# Substitutions in a nanobody against a Treponema Hpt protein

The target was an Hpt domain-containing protein from Treponema lecithinolyticum, possibly a single domain of it: MEENISIEFSQALAGLDGDKDLYKTLLDCWFEEKQFDKTVLEKLIAKDGKISAASYVHRMKGAAGALGAQALFKAAQELENILKEKTQGDIAKACEQMDMLYRKTNAALNAIRTNL

The starting binder was a 122-residue nanobody: QVQLVESGGGLVQAGGSLRLSCAASGSTSSIYIVGWYRQAPGKQRELVAVIVDGIYTKYADSVEGRSTISSDNAKNTVYLQLSSLKPEDTAVYYCNAKKKPSGPVFRFDSYWGQGTQVTVSS

Structure prediction before any mutation:
């Protein structure tokens, strides 16, 4: 896994009809609350089941996709599929990868935010 | 396919209030972002307010503190309440809705309404 995460900024901006103000707004929304917490996910799995946990991951996946956070989006899709039992995989490993990519993604997005 | 219809515009005195409505019909279940934009004569279109995932709201500096965006999911309608209106708020106001990206390509399907005129007299 690379130490730095690349954000697909140009593709994300094009997907928002080139609207830089909207992109900045989505960035601000992203940083106003924690979008992923592996402890929250683990509690959802234990108490409410895998489908509830998949919904939690799905929400963050959508926000990551909107911002061009491709690596995080792909990891979230993979974890969501495992939770929905569409693919086999190690949930604990996928959660740790999500946690690491979340931190790296936040660093990359913050760098973009400072240059807007 | 989504259709958006704006309403609630009109002529109002400075200091007054208006509530704009954006009613959505069609395939609305995947709408993720609803934004209000405005365009005054001779100016570029600008973002006024946005609601993301039906919950997270943000406002342009020019309307911060005197506007509220909200949604009524039962009616598939997003509202923009404007108060303390100024002549500078005169513009055509447009609603935009974007559906969540699907599949491996990050692309929002984006839909615009026809706009509603707001005119603020001094």
């Amino acid at each position: 896994m690379e130490e730095n995460i690349s954000i697909e900024f140009s593709q994300a901006l094009a997907g928002l009809d080139g609207d830089k103000d909207l992109y900045k707004t989505l960035l601000d929304c992203w940083f106003e609350e924690k979008q992923f917490d592996k402890t929250v996910l683990e509690k959802l799995i234990a108490k409410d089941g895998k489908i509830s946990a998949a919904s939690y991951v799905h929400r963050m996946k959508g926000a990551a996709g909107a911002l061009g956070a491709q690596a995080l989006f792909k990891a979230a899709q993979e974890l969501e599929n495992i939770l929905k039992e569409k693919t086999q995989g190690d949930i604990a490993k996928a959660c740790e990868q999500m946690d690491m990519l979340y931190r790296k993604t936040n660093a990359a997005l913050n760098a973009i935010r400072t240059n807007l | 396919q989504v259709q958006l219809v704006e309403s609630g515009g009109g002529l109002v005195q400075a200091g007054g209030s208006l509530r704009l409505s954006c009613a959505a019909s069609g395939s609305t279940s995947s709408i993720y972002i609803v934004g209000w934009y405005r365009q005054a004569p001779g100016k570029q279109r600008e973002l006024v307010a946005v609601i993301v995932d039906g919950i997270y709201t943000k406002y342009a500096d020019s309307v911060e503190g005197r506007s509220t965006i909200s949604s009524d999911n039962a009616k598939n309608t997003v509202y923009l309440q404007l108060s303390s209106l100024k002549p500078e708020d005169t513009a055509v106001y447009y609603c935009n809705a974007k559906k969540k990206p699907s599949g491996p390509v990050f692309r929002f399907d984006s839909y615009w309404g026809q706009g509603t005129q707001v005119t603020v007299s001094s």

The site was mostly helical. It included the target's Leu16, Leu22 and Leu26, the acidic Asp17, Asp19, Glu32 and Glu33, and a stretch of small residues from Gly62 to Ala66, near Phe73. Numbering runs sequentially along each chain, without an antibody scheme.

All structures were predicted, and the binding outcomes were computed from them, not measured. Each variant was made from the incumbent, the best binder so far, and compared with it.

## 1. Tyr32 and Phe108

We begin with Tyr32 to Ile in CDR1 and Phe108 to Ile in CDR3. Of incumbent and variant, the better predicted binder was the incumbent. Ile108 kept the packing on the target's Gly15, Leu16 and Ala66, while Ile32 brushed only Ala66, where tyrosine had also grazed Gly62 and Ala63. Such small differences left the loss largely unexplained.

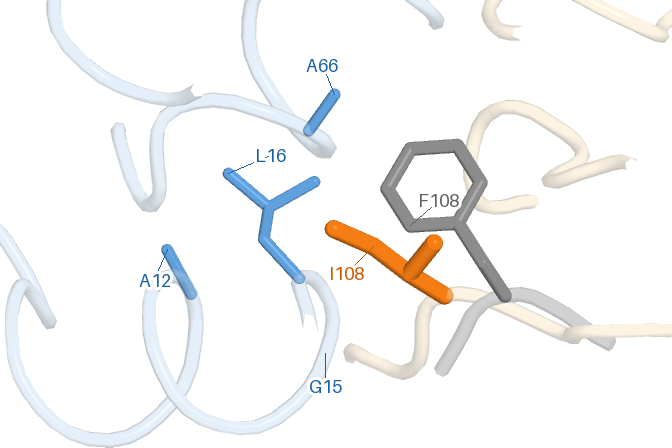
Phe108 (old side chain, gray) to Ile (new, orange), beside the target's Gly15, Leu16 and Ala66 (blue). The close-ups each come from a single predicted structure, whose polar contacts are dashed; the text goes by what most predictions agree on, which may be fewer bonds.

## 2. Ile33

With Ile33 to Val in CDR1, what we saw was steady predicted binding, so the incumbent stayed. Valine, one carbon shorter, kept the target's Leu22 but lost Leu26, a contact that seemed dispensable.

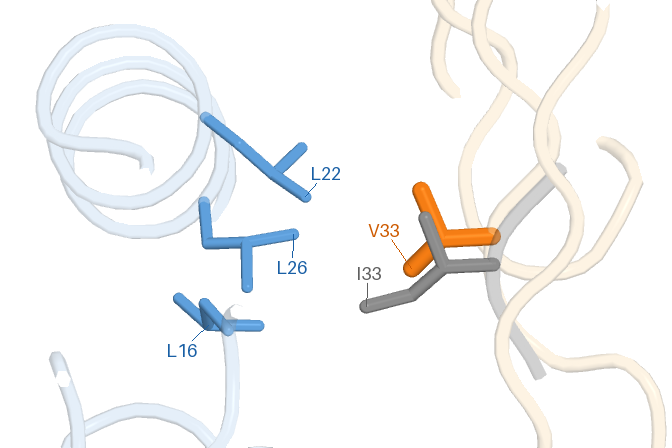
Ile33 to Val, with the target's Leu16, Leu22 and Leu26.

## 3. Tyr56, Lys98 and Phe106

After Tyr56 to Leu in CDR2, plus Lys98 to Ile and Phe106 to Leu in CDR3, predicted binding deteriorated. Leu56 had no hydroxyl to hydrogen-bond with the target's Glu33, and Ile98 had no charge to pair with Asp17. Leu106 left the target's Phe73 and reached Gln11. The lost polar bonds were plausible causes, though neither was tested alone.

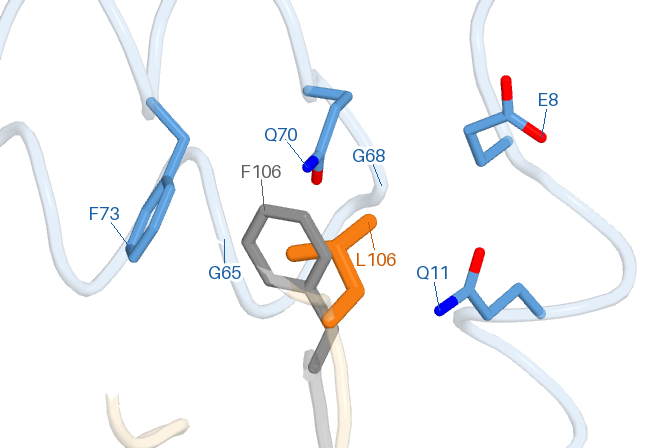
Phe106 to Leu, with the target's Gln11, Gly65, Gln70 and Phe73.

## 4. Phe108 and Ser110

Between the incumbent and a variant with Phe108 to Ala and Ser110 to Glu, both in CDR3, the prediction favored the incumbent. Alanine no longer reached the target's Leu16 or Ala66. Serine had hydrogen-bonded to the target's Asp17; glutamate put a like charge beside it, and the binder's Lys98 lost its salt bridge there. Repulsion and thinner packing may both have contributed.

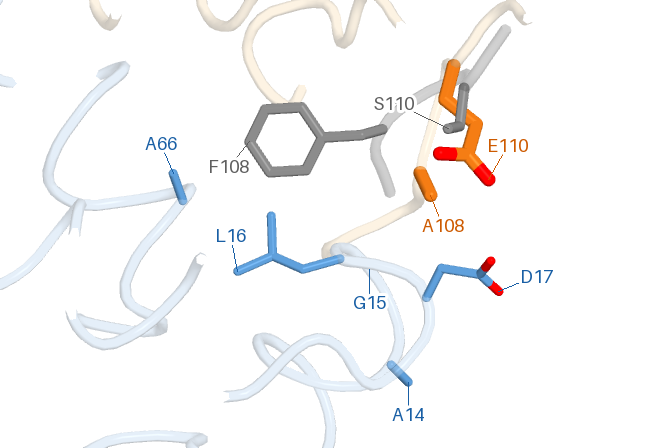
Phe108 to Ala and Ser110 to Glu, with the target's Leu16, Asp17 and Ala66.

## 5. Pro101

Introducing Pro101 to Leu in CDR3 gave much tighter predicted binding, and this variant became the incumbent. Neither residue touched the target consistently. Elsewhere, the binder's Leu47 gained packing on target Leu22, and its Phe106 on Ala66, while contacts from its Val50 to Thr25 and Tyr56 to Cys29 lapsed. Proline restricts the backbone, so removing it may have let the loop settle differently.

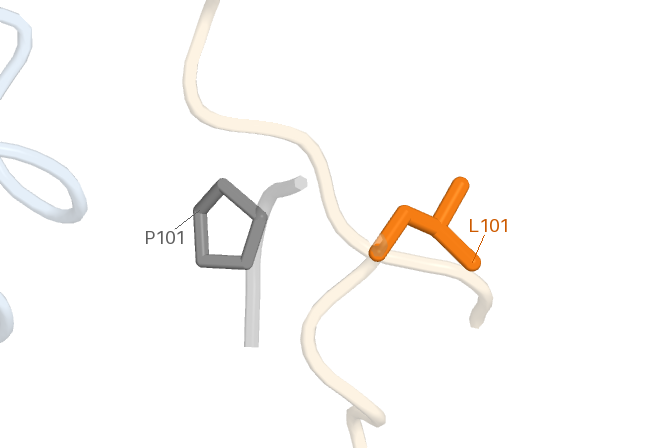
Pro101 to Leu, with the old binder laid onto the new pose and no target residue close enough to draw.

## 6. Asp53, Asn96 and Lys98

Following Asp53 to Asn in CDR2, with Asn96 to Asp and Lys98 to Asn in CDR3, predicted binding deteriorated sharply. The complex could not be modelled reliably, so the new contacts were unknown. Asp53 had only grazed the target's Arg59. The CDR3 changes removed a positive charge and added a negative one near the target's Asp17, a likely mismatch.

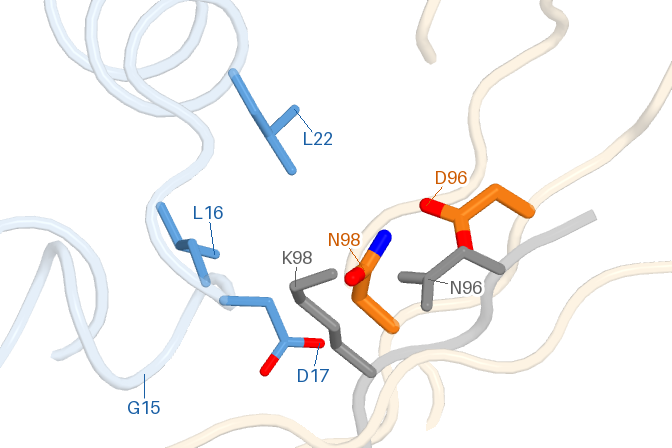
Lys98 to Asn and Asn96 to Asp, with the target's Leu16, Asp17 and Leu22.

## 7. Tyr32, Ile55 and Arg107

Next came Tyr32 to Arg, Ile55 to Phe and Arg107 to Tyr, one in each CDR. The incumbent was by far the better predicted binder. Its Tyr32 lay on the target's Gly62 and hydrogen-bonded to the Ala63 backbone, whereas arginine only skimmed them. Phe55 gained packing on target Arg59, and Tyr107 on Gln11 and Gly15, but the binder's Phe106 slipped off Gly62 and Ala66. Covering those small residues may have mattered more than the additions.

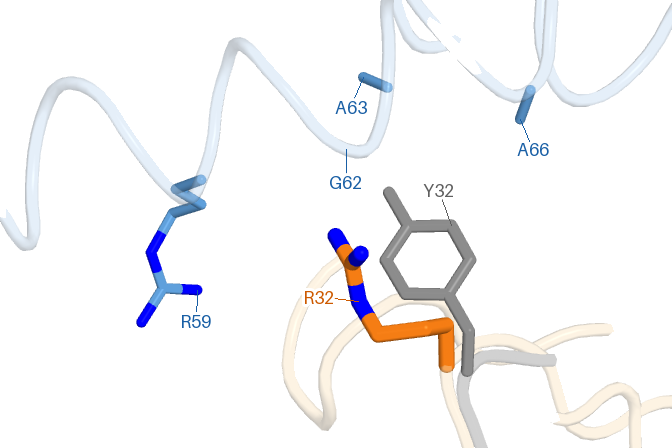
Tyr32 to Arg, with the target's Arg59, Gly62, Ala63 and Ala66.

## 8. Tyr32 and Val105

With Tyr32 to Lys and, in CDR3, Val105 to Thr, we saw much looser predicted binding. Lysine lost the tyrosine's hold on the target's Gly62 and Ala63, and the binder's Tyr56 shifted its hydrogen bond from target Glu33 to Gln35. Position 105 was peripheral before and after, making the missing ring the likelier cause.

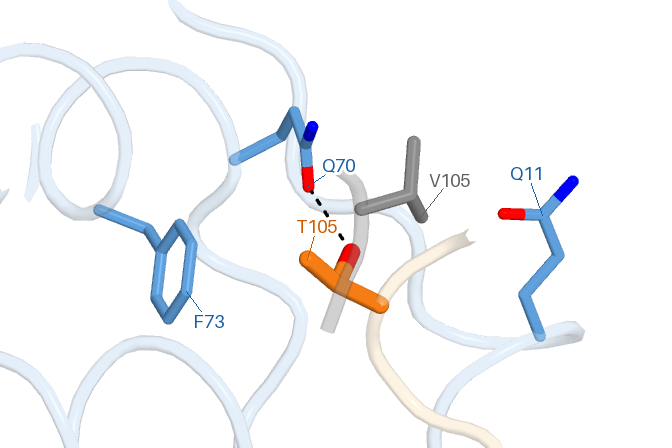
Val105 to Thr, with the target's Gln11, Gln70 and Phe73.

## 9. Lys58

Predicted binding after Lys58 to Tyr in CDR2 deteriorated. Tyrosine still packed on the target's Thr25 and Cys29, but offered Glu32 a hydrogen bond and packing in place of a salt bridge. As a lone substitution, it suggested that the positive charge was useful here.

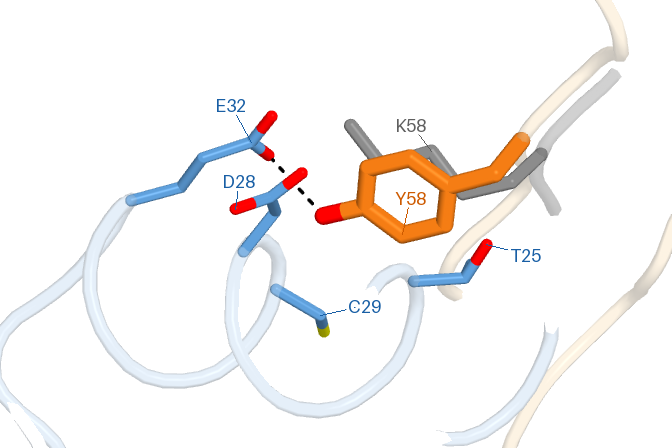
Lys58 to Tyr, with the target's Thr25, Cys29 and Glu32.

## 10. Lys58 and Pro104

Set against a variant with Lys58 to His and, in CDR3, Pro104 to Tyr, the incumbent was predicted to bind far better. Histidine, shorter and mostly uncharged, kept the target's Thr25 but lost Cys29 and Glu32. Tyr104 made no lasting contact, and the binder's Phe106 left target Gly62 and Ala66. Either substitution could have been costly.

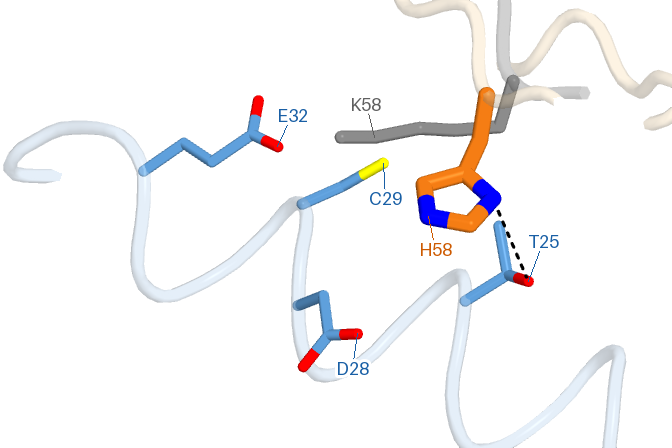
Lys58 to His, with the target's Thr25, Cys29 and Glu32.

## 11. Val50, Lys98 and Gly103

Introducing Val50 to Tyr in CDR2, with Lys98 to Val and Gly103 to Met in CDR3, gave far looser predicted binding. No dependable pose emerged. Valine could not have kept the salt bridge to the target's Asp17, and tyrosine may have crowded Leu22, where Val50 had rested.

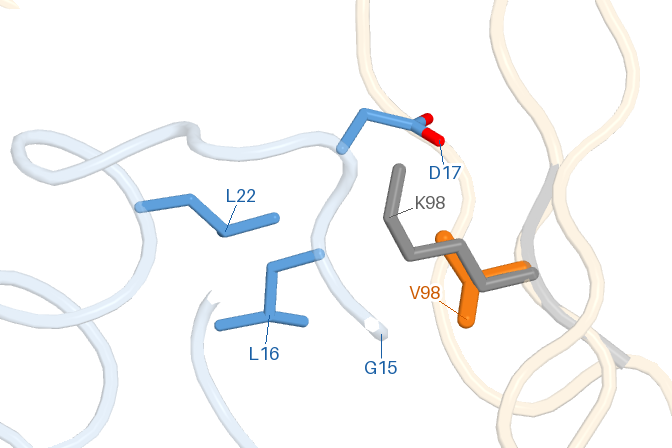
Lys98 to Val, with the variant laid onto the earlier pose beside the target's Leu16, Asp17 and Leu22.

## 12. Lys98, Gly103 and Phe106

After Lys98 to Ile, Gly103 to Leu and Phe106 to Leu, predicted binding fell steeply. Ile98 kept the target's Leu16 but lost Leu22 and Asp17, so hydrophobic bulk apparently could not replace lysine's reach and charge. Leu103 found no stable partner, and Leu106 retained only target Gly65. The blame could not be divided among them.

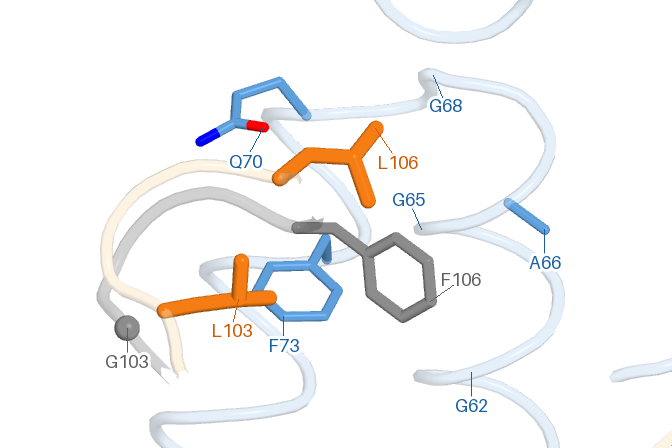
Phe106 to Leu and Gly103 to Leu, with the target's Gly62, Gly65, Ala66 and Phe73.

## 13. The same CDR3 positions

Here the substitutions were Lys98 to Arg, Gly103 to Asn and Phe106 to Lys. The better predicted binder, by a wide margin, was the incumbent. Arginine preserved lysine's contacts and added a hydrogen bond to the target's Leu16 backbone. Asn103 stayed clear of the target, and Lys106 abandoned the patch from Gly62 to Phe73. That nonpolar surface probably suited a charge poorly, though losing the flexible glycine may also have hurt.

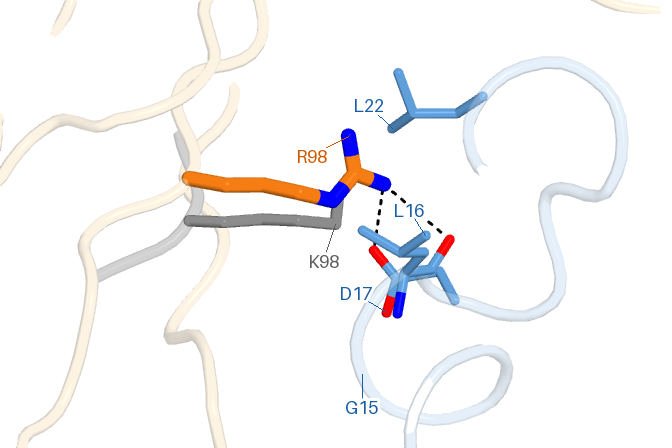
Lys98 to Arg, with the target's Leu16, Asp17 and Leu22.

## 14. Ser30 and Gly54

With Ser30 to Asn in CDR1 and Gly54 to Asn in CDR2, we saw tighter predicted binding, and both were carried forward. Neither position held a steady target contact before or after, so the contacts did not explain the gain.

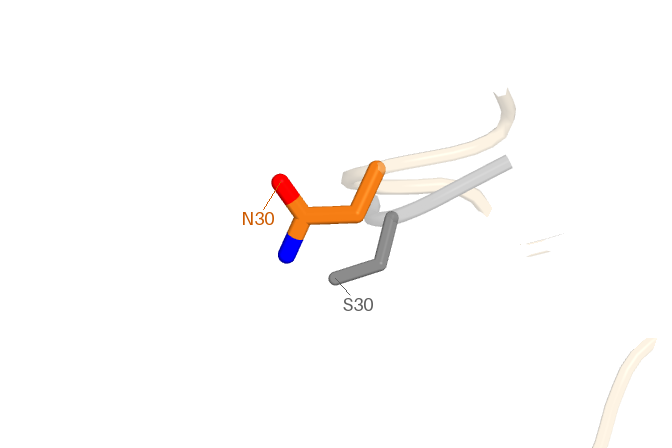
Ser30 to Asn, with no target residue close enough to draw.

## 15. Phe106

Predicted binding after Phe106 to Leu remained comparable, and the incumbent stayed. Leucine covered the same target residues: Gly62, Gly65, Ala66 and Phe73. The position evidently did not require an aromatic ring, which pointed to the companion substitutions in variants 3 and 12, although their backgrounds differed.

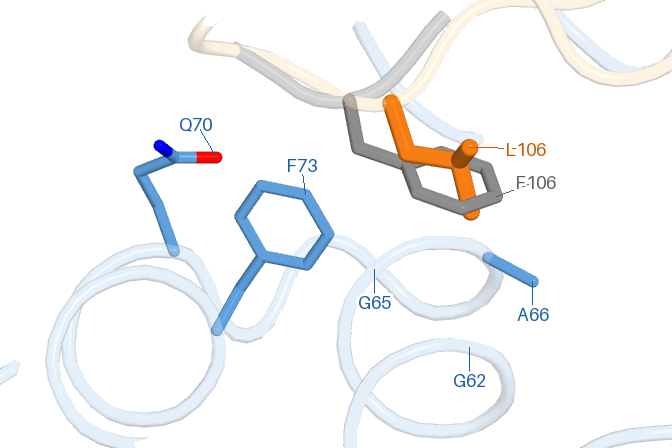
Phe106 to Leu, with the target's Gly62, Gly65, Ala66 and Phe73.

## 16. Asp53, Lys100 and Phe106

Comparing the incumbent with Asp53 to Glu, Lys100 to Leu and Phe106 to Glu together, the prediction strongly favored the incumbent. The longer Glu53 packed on the target's Arg59, while Leu100 in CDR3 lost a glancing contact with His58. Glu106 kept target Gly65 and Phe73 but lost Gly62 and Ala66. Again, a charge on this patch was a likely liability.

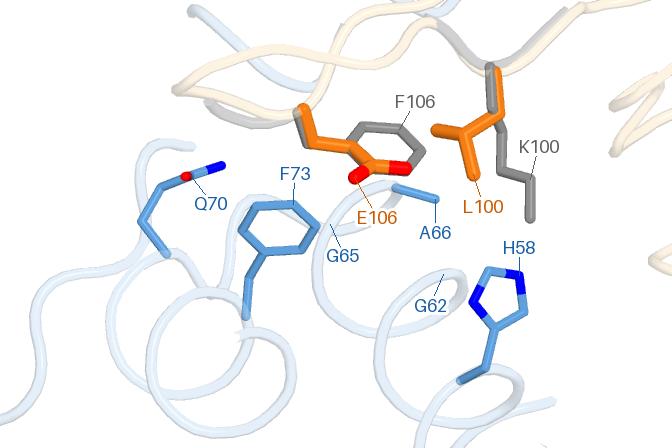
Phe106 to Glu and Lys100 to Leu, with the target's His58, Gly62, Gly65, Ala66 and Phe73.

## 17. Lys98 and Phe106

Introducing Lys98 to Gly and Phe106 to Tyr gave much looser predicted binding. Tyr106 kept the ring's packing and added a backbone hydrogen bond with the target's Gly65. Glycine, with no side chain, gave up target Leu16, Leu22 and Asp17, making it the stronger suspect.

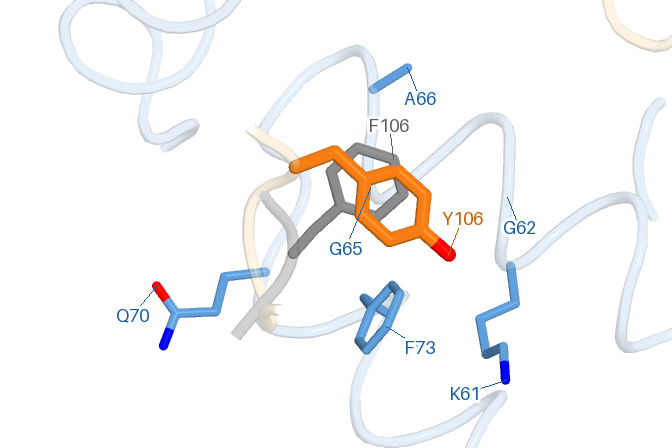
Phe106 to Tyr, with the target's Gly62, Gly65, Ala66 and Phe73.

## 18. Thr57, Val105 and Phe108

After Thr57 to Arg in CDR2, Val105 to Thr and Phe108 to Leu, predicted binding improved, and all three were kept. Position 57 stayed off the target, and 105 remained peripheral. Leu108 only brushed target Gly15 and Leu16, where phenylalanine had packed on Leu16 and Ala66. The binder's Ile55 gained packing on target Arg59, but that also happened in variant 15 without benefit, so the gain had no clear explanation.

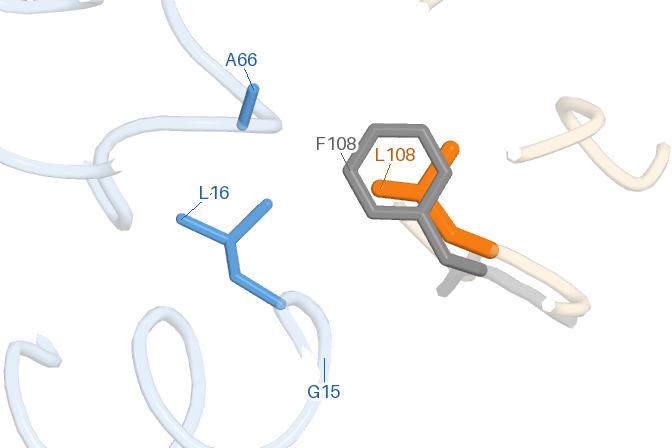
Phe108 to Leu, with the target's Gly15, Leu16 and Ala66.

## What this target wants

Variant 18 was the best overall, with a confidently modelled interface and far better predicted binding than the start: QVQLVESGGGLVQAGGSLRLSCAASGSTSNIYIVGWYRQAPGKQRELVAVIVDNIYRKYADSVEGRSTISSDNAKNTVYLQLSSLKPEDTAVYYCNAKKKLSGPTFRLDSYWGQGTQVTVSS

It carried Ser30 to Asn, Gly54 to Asn, Thr57 to Arg, Pro101 to Leu, Val105 to Thr and Phe108 to Leu.

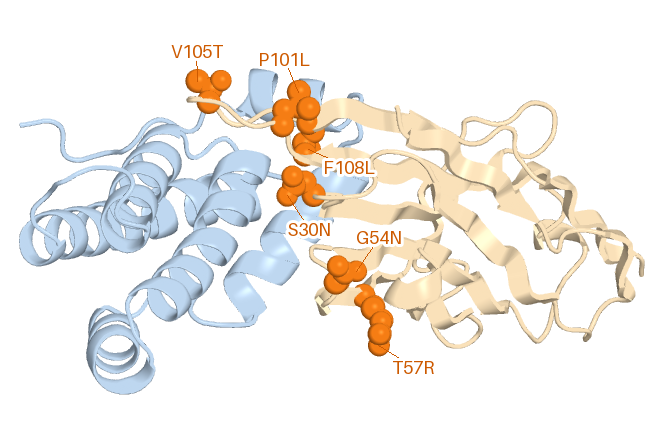
The final complex, with the target pale blue, the binder pale orange and side chains that differ from the start as orange spheres.

The predictions favored long, positive side chains at binder positions 98 and 58, packing on the target while pairing with Asp17 and Glu32, respectively. They favored Phe or Leu at 106, over the target's small residues and Phe73, and Tyr32 against the target's Ala63 backbone. The binder's Ile33, Leu47, Val50 and Val52 covered the target's Leu22 and Leu26, while its Tyr37, Tyr56 and Ser110 hydrogen-bonded to Asp19, Glu33 and Asp17, respectively.

Predicted binding suffered in variants that removed either key lysine, replaced Tyr32, charged position 106 or placed an acid near the target's Asp17, though most of those changes came with others. The gains arose mainly at positions with little direct contact, above all Leu101, so the predictions favored keeping the anchors and varying the loops around them.